# Design review: a minibinder against a Ycf48-like protein

The starting design was an 86-residue minibinder that lay against a site made mostly of strands on its target, a Ycf48-like protein. All structures and outcomes described here came from computation, and none from measurement.

Target sequence: MKNYLLILSCLFVLAGCKMSNTKNRATASKKYTSVKIDTLFEDKISIRAIAIDADKVWYAANNSRYGYYNLKSTHKVENIIPVENLEFRSIAQNSTSLFILNVANPAMLYKINKKDLMVNVVYQEKHEKVFYDSMKFWNDKEGIAMGDPIANCLSVIITRDGGNTWQKVNCDALPKVDEGEAAFAASNTNIVIKNNTTWIVSGGKKANVIVSPDKGKTWQKHITPIVQGEAMTGIFTADFYDAKNGFVAGGNYEKPDQNYGNKARTSDGGKTWELVAENSGFGYSSCVQYVPNSKGKSLVSVGASGVYYSNDSGASWQQLATNPNLYTIRFVDNKTAIAAGKNIMIKLSFF

Starting binder: EEEEEEEIEVENLEPVLPYSPEFAELVELLLRSPDVEIESLKKKHDKKKGEVRFTLRYYARLKGPNGDQEWLRFTIRETVNLEGLE

The predicted pose of the binder on its target:
């Protein structure tokens, strides 16, 4: 065939087609049908907070424990904060430091040097109602944690100096909560950040989204159609693919098979939400995440119903595994994720 | 002392031990810190599981946001699967 002689004259066209290289996008648009599960470790441990740091998977857990598993060397390192009975459900990082935050009274925020694991307490809050749910950084200097309301607003603390000091945001600067509104420390996914935009999700008697376009300086509240009205109903987890396209999930924790009112998506940055996949797919979800580089089409959910996958922006879901003990999940790349929960950390390889 | 448990001299970590380079760097940094006192580094070999556990115990100051300090005992463990090193 004379095609490679034509290819010489078409080098500009082929290079242009190759330059538009949609291999990541084509791979991300590929429908997965299966998942391979490899156990990384098992222990008597409850893990709701993980963070991917290149080859390290950091975790924070119950019984004052935190550490990492190295995906390449398969070594595990664990440290114990020498303060009894801490329940860590929030983890975050910047380039030099790990941050872990326990849920309740007193709430203790630890800053940990990634290299020598030296520890400082950088924030402490004592109150009978204190309960922190999630934490995340915008950049190396700026981070945010949120918790249940003590007064008429969600608890929000912010650092602007690399996590050395944290300031609690005054309720006057935050939207007021509704009666019985709170949040859930299920998977460290109550806070989503895309550039300067921040979303925080709530549950209980009301399930709302509050949005800041300016790294937590101003906030607006938006209602959702997610099932709400009971103490253990509402949004448990959220993710955004970009500034406009997002997904929230949860449901009724006390009725984990209920697969209606528990999934909603937005295409306008969280201003309005539409229920999707009603009476189908997963029930209670503890963690939902977009698959990276999937054009907002692919998502995975973990929770009591097992591992579920969508490739149509959450409109329909396929069960890929029945593992009920997974609390949280994070993607390493578009085919590989790390999940953790009751007594395990696993690697999921989608294909 | 438990069976197959041994104490390791932290000032001269040998490269022949199956601990990770990251763990060795961690021990070196803690050894050099004026805010740290190393208590012990112990190795336990579980031949049936093919695993080695390194347990580092040390004292360090836990500094609080109000300037308070407590001298506390920390424990770091590295678990190495020897079968995975092949």
């Amino acid at each position: 065939m004379k095609n490679y002689l034509l290819i010489l004259s078409c080098l500009f066209v082929l290079a242009g087609c190759k330059m538009s290289n949609t291999k990541n996008r084509a791979t991300a648009s590929k429908k997965y049908t299966s998942v391979k599960i490899d156990t990384l470790f098992e222990d008597k441990i409850s893990i709701r907070a993980i963070a991917i740091d290149a080859d390290k998977v950091w975790y924070a857990a119950n019984n004052s424990r935190y550490g990492y598993y190295n995906l390449k060397s398969t070594h595990k390192v664990e440290n114990i904060i020498p303060v009894e009975n801490l329940e860590f459900r929030s983890i975050a990082q910047n380039s030099t430091s790990l941050f872990i935050l326990n849920v309740a009274n007193p709430a203790m925020l630890y800053k940990i040097n990634k290299k020598d694991l030296m520890v400082n307490v950088v924030y402490q809050e004592k109150h009978e109602k204190v309960f922190y749910d999630s934490m995340k950084f915008w950049n190396d200097k700026e981070g945010i944690a949120m918790g249940d309301p003590i007064a008429n607003c969600l608890s929000v603390i912010i650092t602007r100096d690399g996590g050395n000091t944290w300031q609690k945001v005054n309720c006057d600067a935050l939207p007021k909560v509704d009666e019985g509104e709170a949040a859930f420390a299920a998977s460290n996914t109550n806070i989503v950040i895309k550039n300067n935009t921040t979303w925080i999700v709530s549950g209980g008697k009301k399930a709302n989204v509050i949005v800041s376009p300016d790294k937590g300086k101003t906030w607006q509240k938006h209602i959702t159609p997610i099932v709400q009205g009971e103490a253990m109903t509402g949004i448990f987890t959220a993710d955004f693919y970009d500034a406009k396209n997002g997904f929230v999930a949860g449901g009724n924790y006390e009725k984990p098979d209920q697969n209606y009112g528990n999934k909603a998506r937005t295409s306008d940055g969280g201003k309005t939400w539409e229920l999707v996949a009603e009476n189908s797919g997963f029930g209670y979800s503890s963690c939902v995440q977009y698959v990276p580089n999937s054009k907002g089409k692919s998502l995975v959910s973990v929770g009591a119903s097992g591992v579920y996958y969508s490739n149509d922006s959450g409109a329909s879901w396929q069960q890929l595994a029945t593992n009920p003990n997974l609390y949280t999940i994070r993607f390493v790349d578009n085919k590989t994720a790390i999940a953790a929960g009751k007594n395990i950390m696993i690697k999921l390889s989608f294909f | 002392e438990e069976e197959e448990e041994e104490e390791i001299e932290v000032e001269n970590l040998e490269p022949v031990l199956p601990y990770s380079p990251e763990f060795a760097e961690l021990v070196e940094l803690l050894l050099r810190s004026p805010d740290v006192e190393i208590e012990s580094l112990k190795k336990k070999h579980d031949k049936k599981k093919g695993e080695v556990r390194f347990t580092l115990r040390y004292y360090a100051r836990l500094k609080g946001p109000n300037g308070d300090q407590e001298w506390l005992r920390f424990t770091i463990r590295e678990t190495v699967n020897l079968e995975g090193l092949e």

The binder's third strand paired with a target strand, its T75, R77 and T79 forming backbone hydrogen bonds with target I80, E78 and K76. Between these, binder F74 and I76 reached target N79, P82, L117 and V119. On the second strand, binder L62 rested among target Y110, V119, N120 and V121, and binder K63 paired with the backbone of that valine. The binder's second helix laid leucines across target residues 115 to 118, while its E22 formed a salt bridge with target K56.

This design was the first reference, the best design so far, on which each round's swaps were made and against which they were judged.

## Round 1

The swap was S to T at position 20, in a binder loop where serine lay against target H75. With threonine there, the binder was predicted to bind about as before, and the reference stayed.

Threonine still touched target H75, although binder E78 lost its hydrogen bond to that histidine and binder V80 lost contact with it. Binder E22 gained a hydrogen bond and packing with target Y68. These shifts may have offset one another.

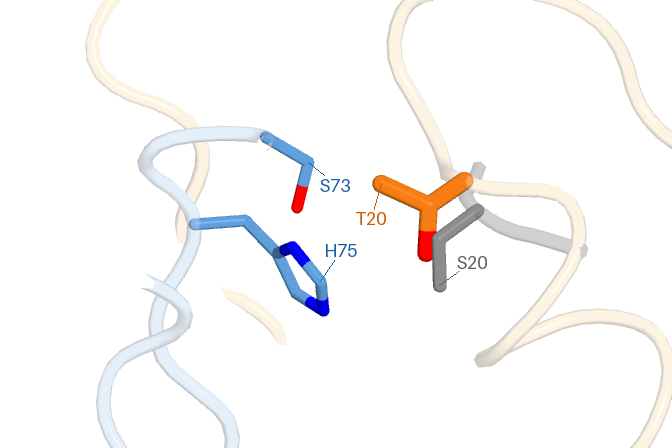
S to T at position 20 beside target S73 and H75, with the old side chain in gray, the new one in orange and target residues in blue. In every panel, a dashed line is a polar contact in that particular model; a bond that most other predictions lack is treated as absent in the text.

## Round 2

This round combined S to D at position 20, L to M at position 72 and F to G at position 74. The serine had touched target H75. Both third-strand residues had met target P82, and the phenylalanine also reached target V119. In the prediction, the combination appeared to compromise binding, and it was dropped.

Aspartate hydrogen-bonded to target H75 and methionine extended to target V119, but glycine only grazed target I80. Removing an aromatic ring and loosening the strand was a plausible cause, though the swaps were not separated.

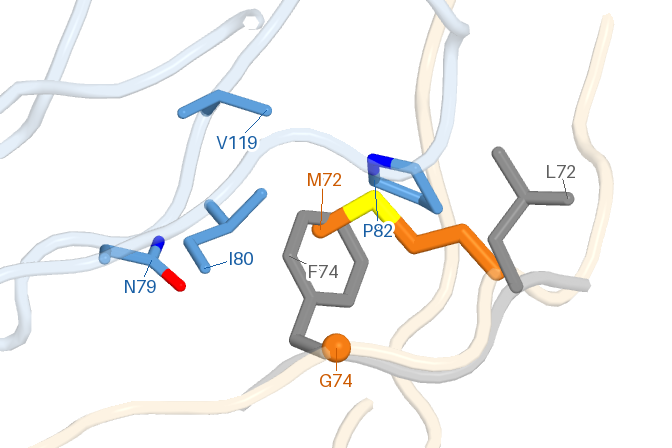
L to M at position 72 and F to G at position 74, with target N79, I80, P82 and V119.

## Round 3

The single swap was F to L at position 74, replacing the ring that lay on target P82 and V119. As a result, predicted affinity was lost, and phenylalanine stayed.

Leucine held target P82 but no longer reached V119, and binder L62 came away from target V121. Being hydrophobic was apparently not enough here: the side chain probably needed the size to bridge two stretches of the target.

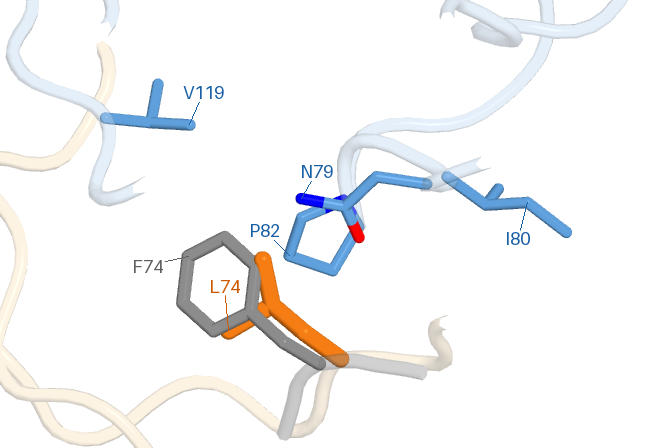
F to L at position 74, with target N79, I80, P82 and V119.

## Round 4

The swaps were L to A at position 29, F to W at position 74 and I to N at position 76. On the target, the helical leucine had touched K115 and D116, the phenylalanine P82 and V119, and the isoleucine N79 and L117. This binder was predicted to bind far less readily and was set aside.

Tryptophan kept the old ring's partners and added target I81. Alanine hardly reached target D116, and asparagine hydrogen-bonded to target N79 but gave up L117. Binder V36 and A60 also left target M118. Lost nonpolar packing may have been the cost, although crowding by tryptophan could not be excluded.

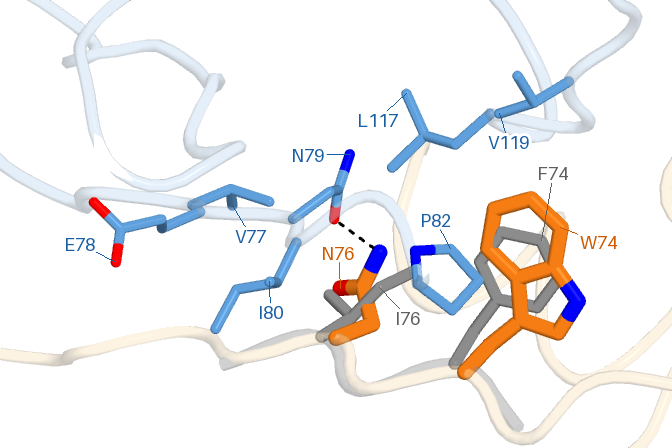
F to W at position 74 and I to N at position 76, with target V77 through I80, P82, L117 and V119.

## Round 5

Next came R to Y at position 77, a third-strand residue paired through its backbone with target E78. As modelled, the swap appeared to be neutral, so the reference was unchanged.

The pairing survived, and the ring settled against target I80 without evident benefit. This position probably contributed mainly through its backbone.

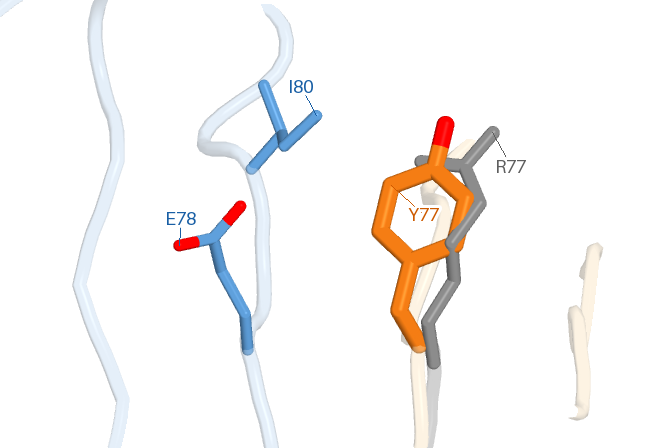
R to Y at position 77, with target E78 and I80.

## Round 6

This round made L to I at position 29, R to M at position 73 and L to I at position 85. Binder L29 had leaned on target K115 and D116, while the strand arginine and loop leucine only brushed target P82 and H75, respectively. Predicted affinity was neither gained nor lost, and none of the swaps was kept.

Binder I29 retained only target D116, M73 remained marginal, and I85 had no lasting contact. These positions seemed to have room for variation.

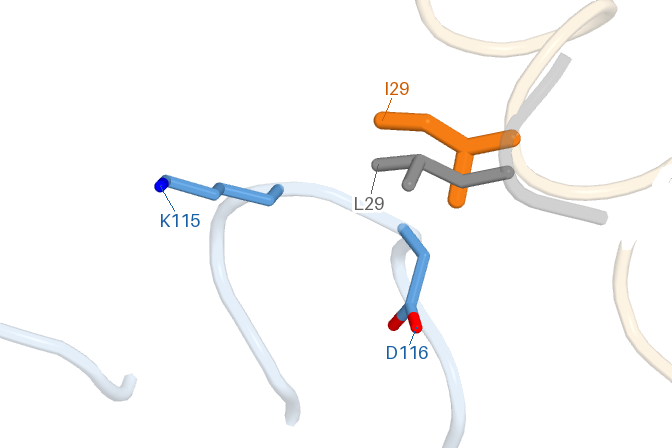
L to I at position 29, with target K115 and D116.

## Round 7

The swaps were S to L at position 20, F to L at position 74 and E to Q at position 78. The serine had touched target H75, and the phenylalanine target P82 and V119. The third-strand glutamate had hydrogen-bonded to target H75 and rested against it and V77. The binder was now expected to bind far less readily, and the reference stood.

No reliable placement on the target emerged, so new contacts could not be read. Leucine at position 74 had been unfavorable alone and probably contributed, but the share of the other swaps was unknown.

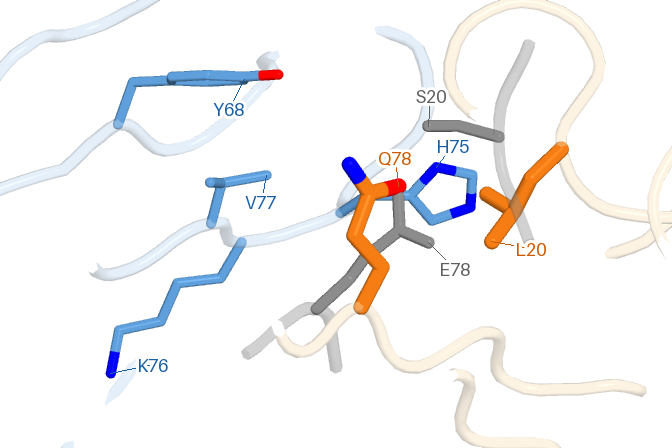
E to Q at position 78 and S to L at position 20, with target Y68, H75, K76 and V77.

## Round 8

The swap was E to N at position 78, replacing the glutamate that engaged target H75 and V77. In the prediction, it appeared to boost binding, and this design became the reference.

Asparagine stayed against target V77 and hydrogen-bonded to the backbone of target K76. Target H75 now formed hydrogen bonds with binder S20 and the backbone of binder Y19. A shorter, uncharged side chain may have fitted better beside the paired strands and let its neighbors settle around the histidine.

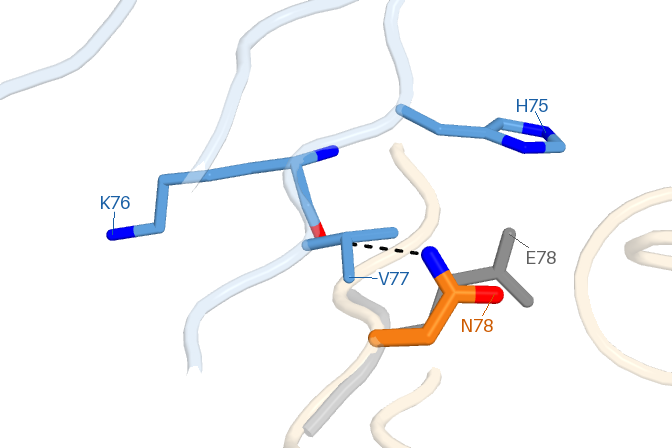
E to N at position 78, with target H75, K76 and V77.

## Round 9

This round combined L to M at position 62, I to L at position 76 and R to T at position 77. In the reference, the leucine touched target V119, N120 and V121, the isoleucine met target N79 and L117, and the arginine paired with target E78. As a result of the swaps, predicted affinity was gained, and all three entered the new reference.

Methionine lay against target Y110, V119 and V121, while positions 76 and 77 kept their partners. New hydrogen bonds joined binder Y58 to target N79 and the backbone of binder K63 to target N120. Flexible methionine may have suited the nonpolar patch, and threonine generally favors strands, but neither was tested alone.

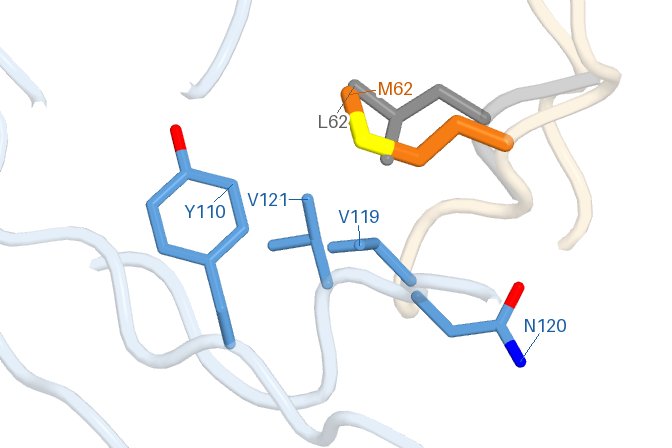
L to M at position 62, with target Y110, V119, N120 and V121.

## Round 10

The swap L to I at position 76 restored the original residue where leucine touched target N79 and L117. The binder was predicted to bind much as before, and the reference kept leucine.

Isoleucine had the same partners. Binder Y58 lost its hydrogen bond to target N79, and binder E22 gained contact with target Y68. The two isomers seemed interchangeable, suggesting that the previous gain owed more to position 62, position 77 or both.

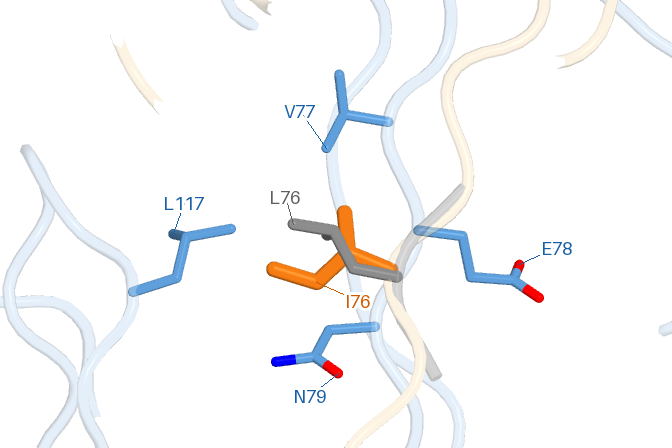
L to I at position 76, with target V77, E78, N79 and L117.

## Round 11

Here the swap was T to Q at position 79, where threonine paired with the backbone of target K76. By computation it appeared to be neutral, and it was not carried forward.

Glutamine preserved the pairing and also lay along the lysine. As at position 77, the backbone probably mattered more than added side-chain contact.

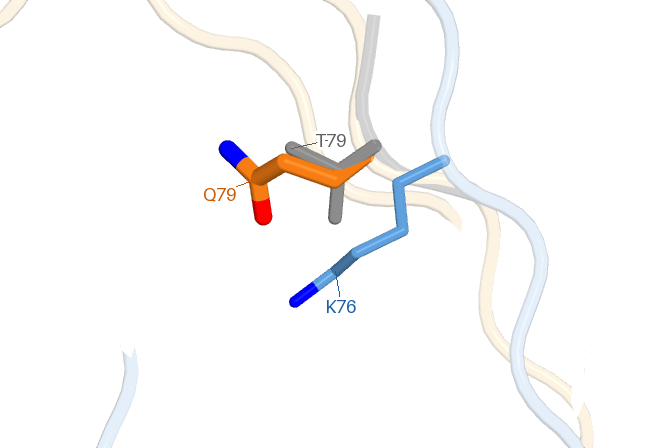
T to Q at position 79, with target K76.

## Round 12

Three swaps fell in the binder's helices: Y to N at position 19, E to R at position 22 and L to F at position 29. The tyrosine's backbone had bonded to target H75. The glutamate had a salt bridge to target K56 and a hydrogen bond to target Y68, and the leucine touched target K115 and D116. Much predicted affinity was lost, leaving the reference in place.

Asparagine only skimmed target H75, arginine found no stable partner, and phenylalanine met only target D116. Binder N78 also lost its bond to target K76. Putting a positive charge near a target lysine was a likely cause, though the other swaps may have shared responsibility.

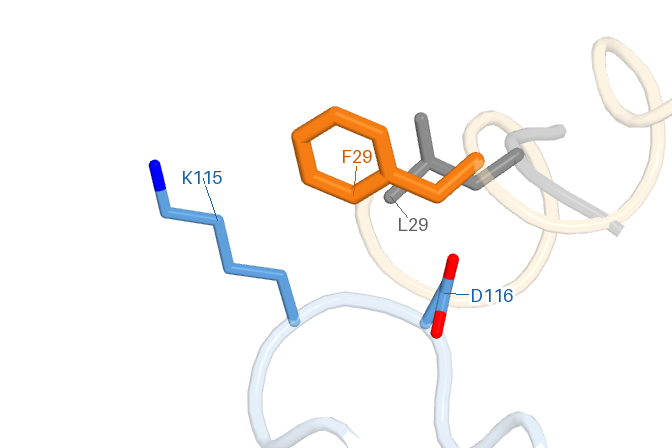
L to F at position 29, with target K115 and D116.

## Round 13

The swaps were K to N at position 63, L to Y at position 76 and N to L at position 78. The lysine's backbone had bonded to target N120 and V121, and the leucine had touched target N79 and L117. The asparagine had bonded to target K76 and rested on V77. This binder was expected to bind about as readily as the reference, which was retained.

Binder N63 kept the backbone bonds and added a side-chain bond to target N120. Binder Y76 added target V77 to its partners, while L78 traded the asparagine's contacts for packing against target H75. Gains may have balanced losses, or an uncharged residue of this length at position 78 may have mattered more than its hydrogen bond.

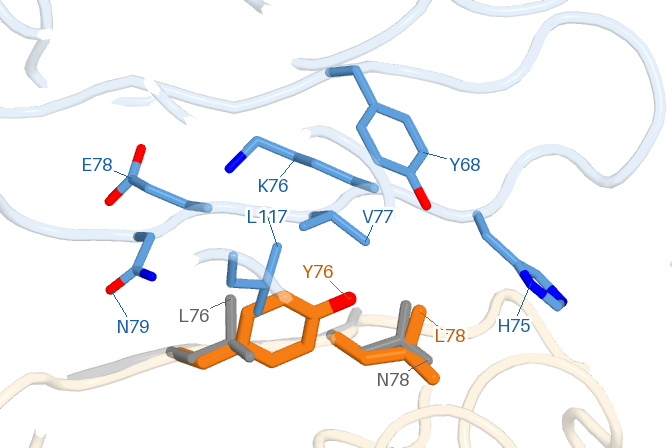
L to Y at position 76 and N to L at position 78, with target Y68, H75 through N79, and L117.

## Round 14

This round made Y to N at position 19, A to Q at position 60 and L to W at position 76. The tyrosine's backbone had bonded to target H75, the second-strand alanine had touched target M118, and the leucine had met target N79 and L117. As modelled, the set appeared to compromise binding severely, and it was dropped.

Asparagine again scarcely reached target H75, while glutamine kept target M118 and bonded to the backbone of V119. Tryptophan lay against target Y66, V77, E78 and N79 but left L117. Binder L29 lost target K115 and D116, and binder M62 lost target Y110. Added bulk may have displaced this side of the interface, but no single swap could be blamed.

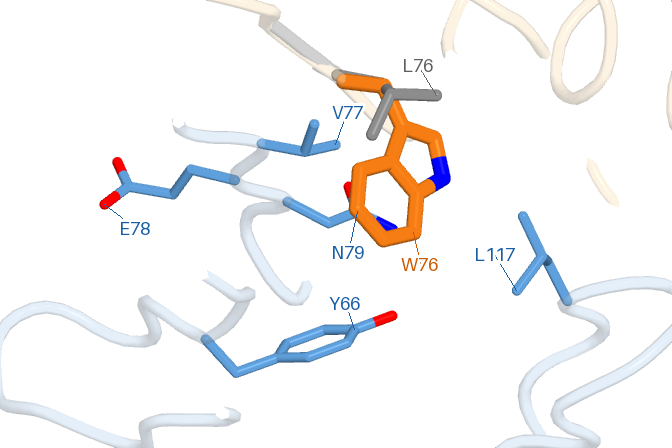
L to W at position 76, with target Y66, V77, E78, N79 and L117.

## Round 15

The swap was R to V at position 61, a second-strand residue that only grazed target M118 and V119. Predicted affinity was essentially neither gained nor lost, and arginine stayed.

Valine was equally peripheral, which probably explained the tolerance. Binder L29 lost contact with target K115 and D116, suggesting that this packing was dispensable.

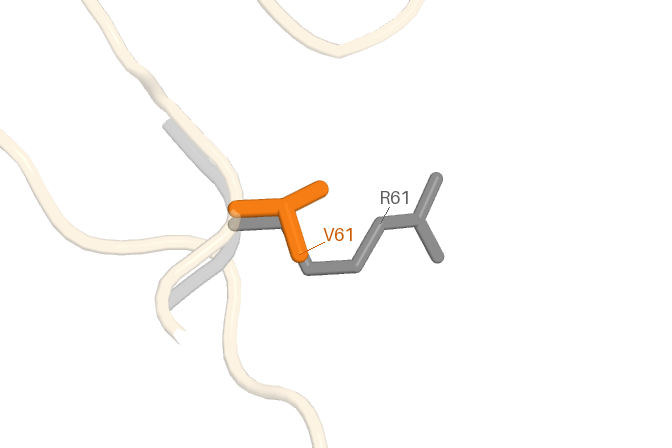
R to V at position 61, with no target residue near enough to be drawn.

## The best design and what the target favors

The best design came from round 9 and was predicted to bind better than the start, with a confidently modelled interface. It carried L to M at position 62, I to L at position 76, R to T at position 77 and E to N at position 78.

Final binder: EEEEEEEIEVENLEPVLPYSPEFAELVELLLRSPDVEIESLKKKHDKKKGEVRFTLRYYARMKGPNGDQEWLRFTLTNTVNLEGLE

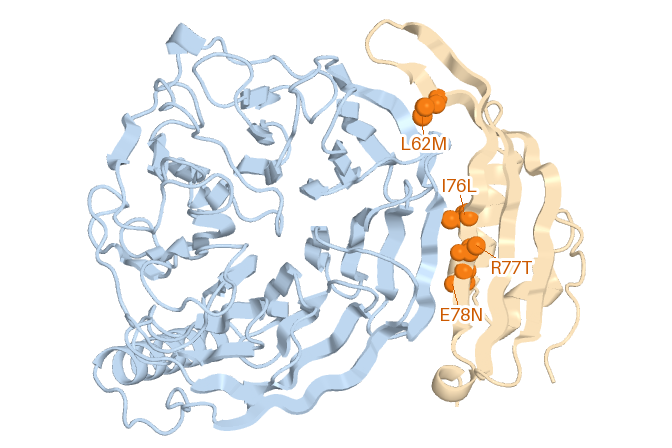
The whole final complex, with the target in pale blue, the binder in pale orange and side chains that differ from the start as orange spheres.

The predictions favored a binder whose backbone paired with target K76, E78 and I80 through positions 79, 77 and 75, and with target V121 through position 63. Extra side-chain contact at positions 77 and 79 brought no clear benefit.

Among binder side chains, they favored phenylalanine at position 74, spanning target P82 and V119, and leucine or isoleucine at 76, reaching target L117. Tyrosine at 76 was tolerated in combination. Asparagine at 78 gave the only gain traced to a single swap, while methionine at 62 and threonine at 77 belonged to a favorable set. The best design also kept E22 opposite target K56, and Y19 and S20 beside target H75.

The clearest thing to avoid was a smaller side chain at binder position 74. The predictions also disfavored designs with asparagine or tryptophan at 76, arginine at 22 or asparagine at 19, although each of these was seen only alongside other swaps.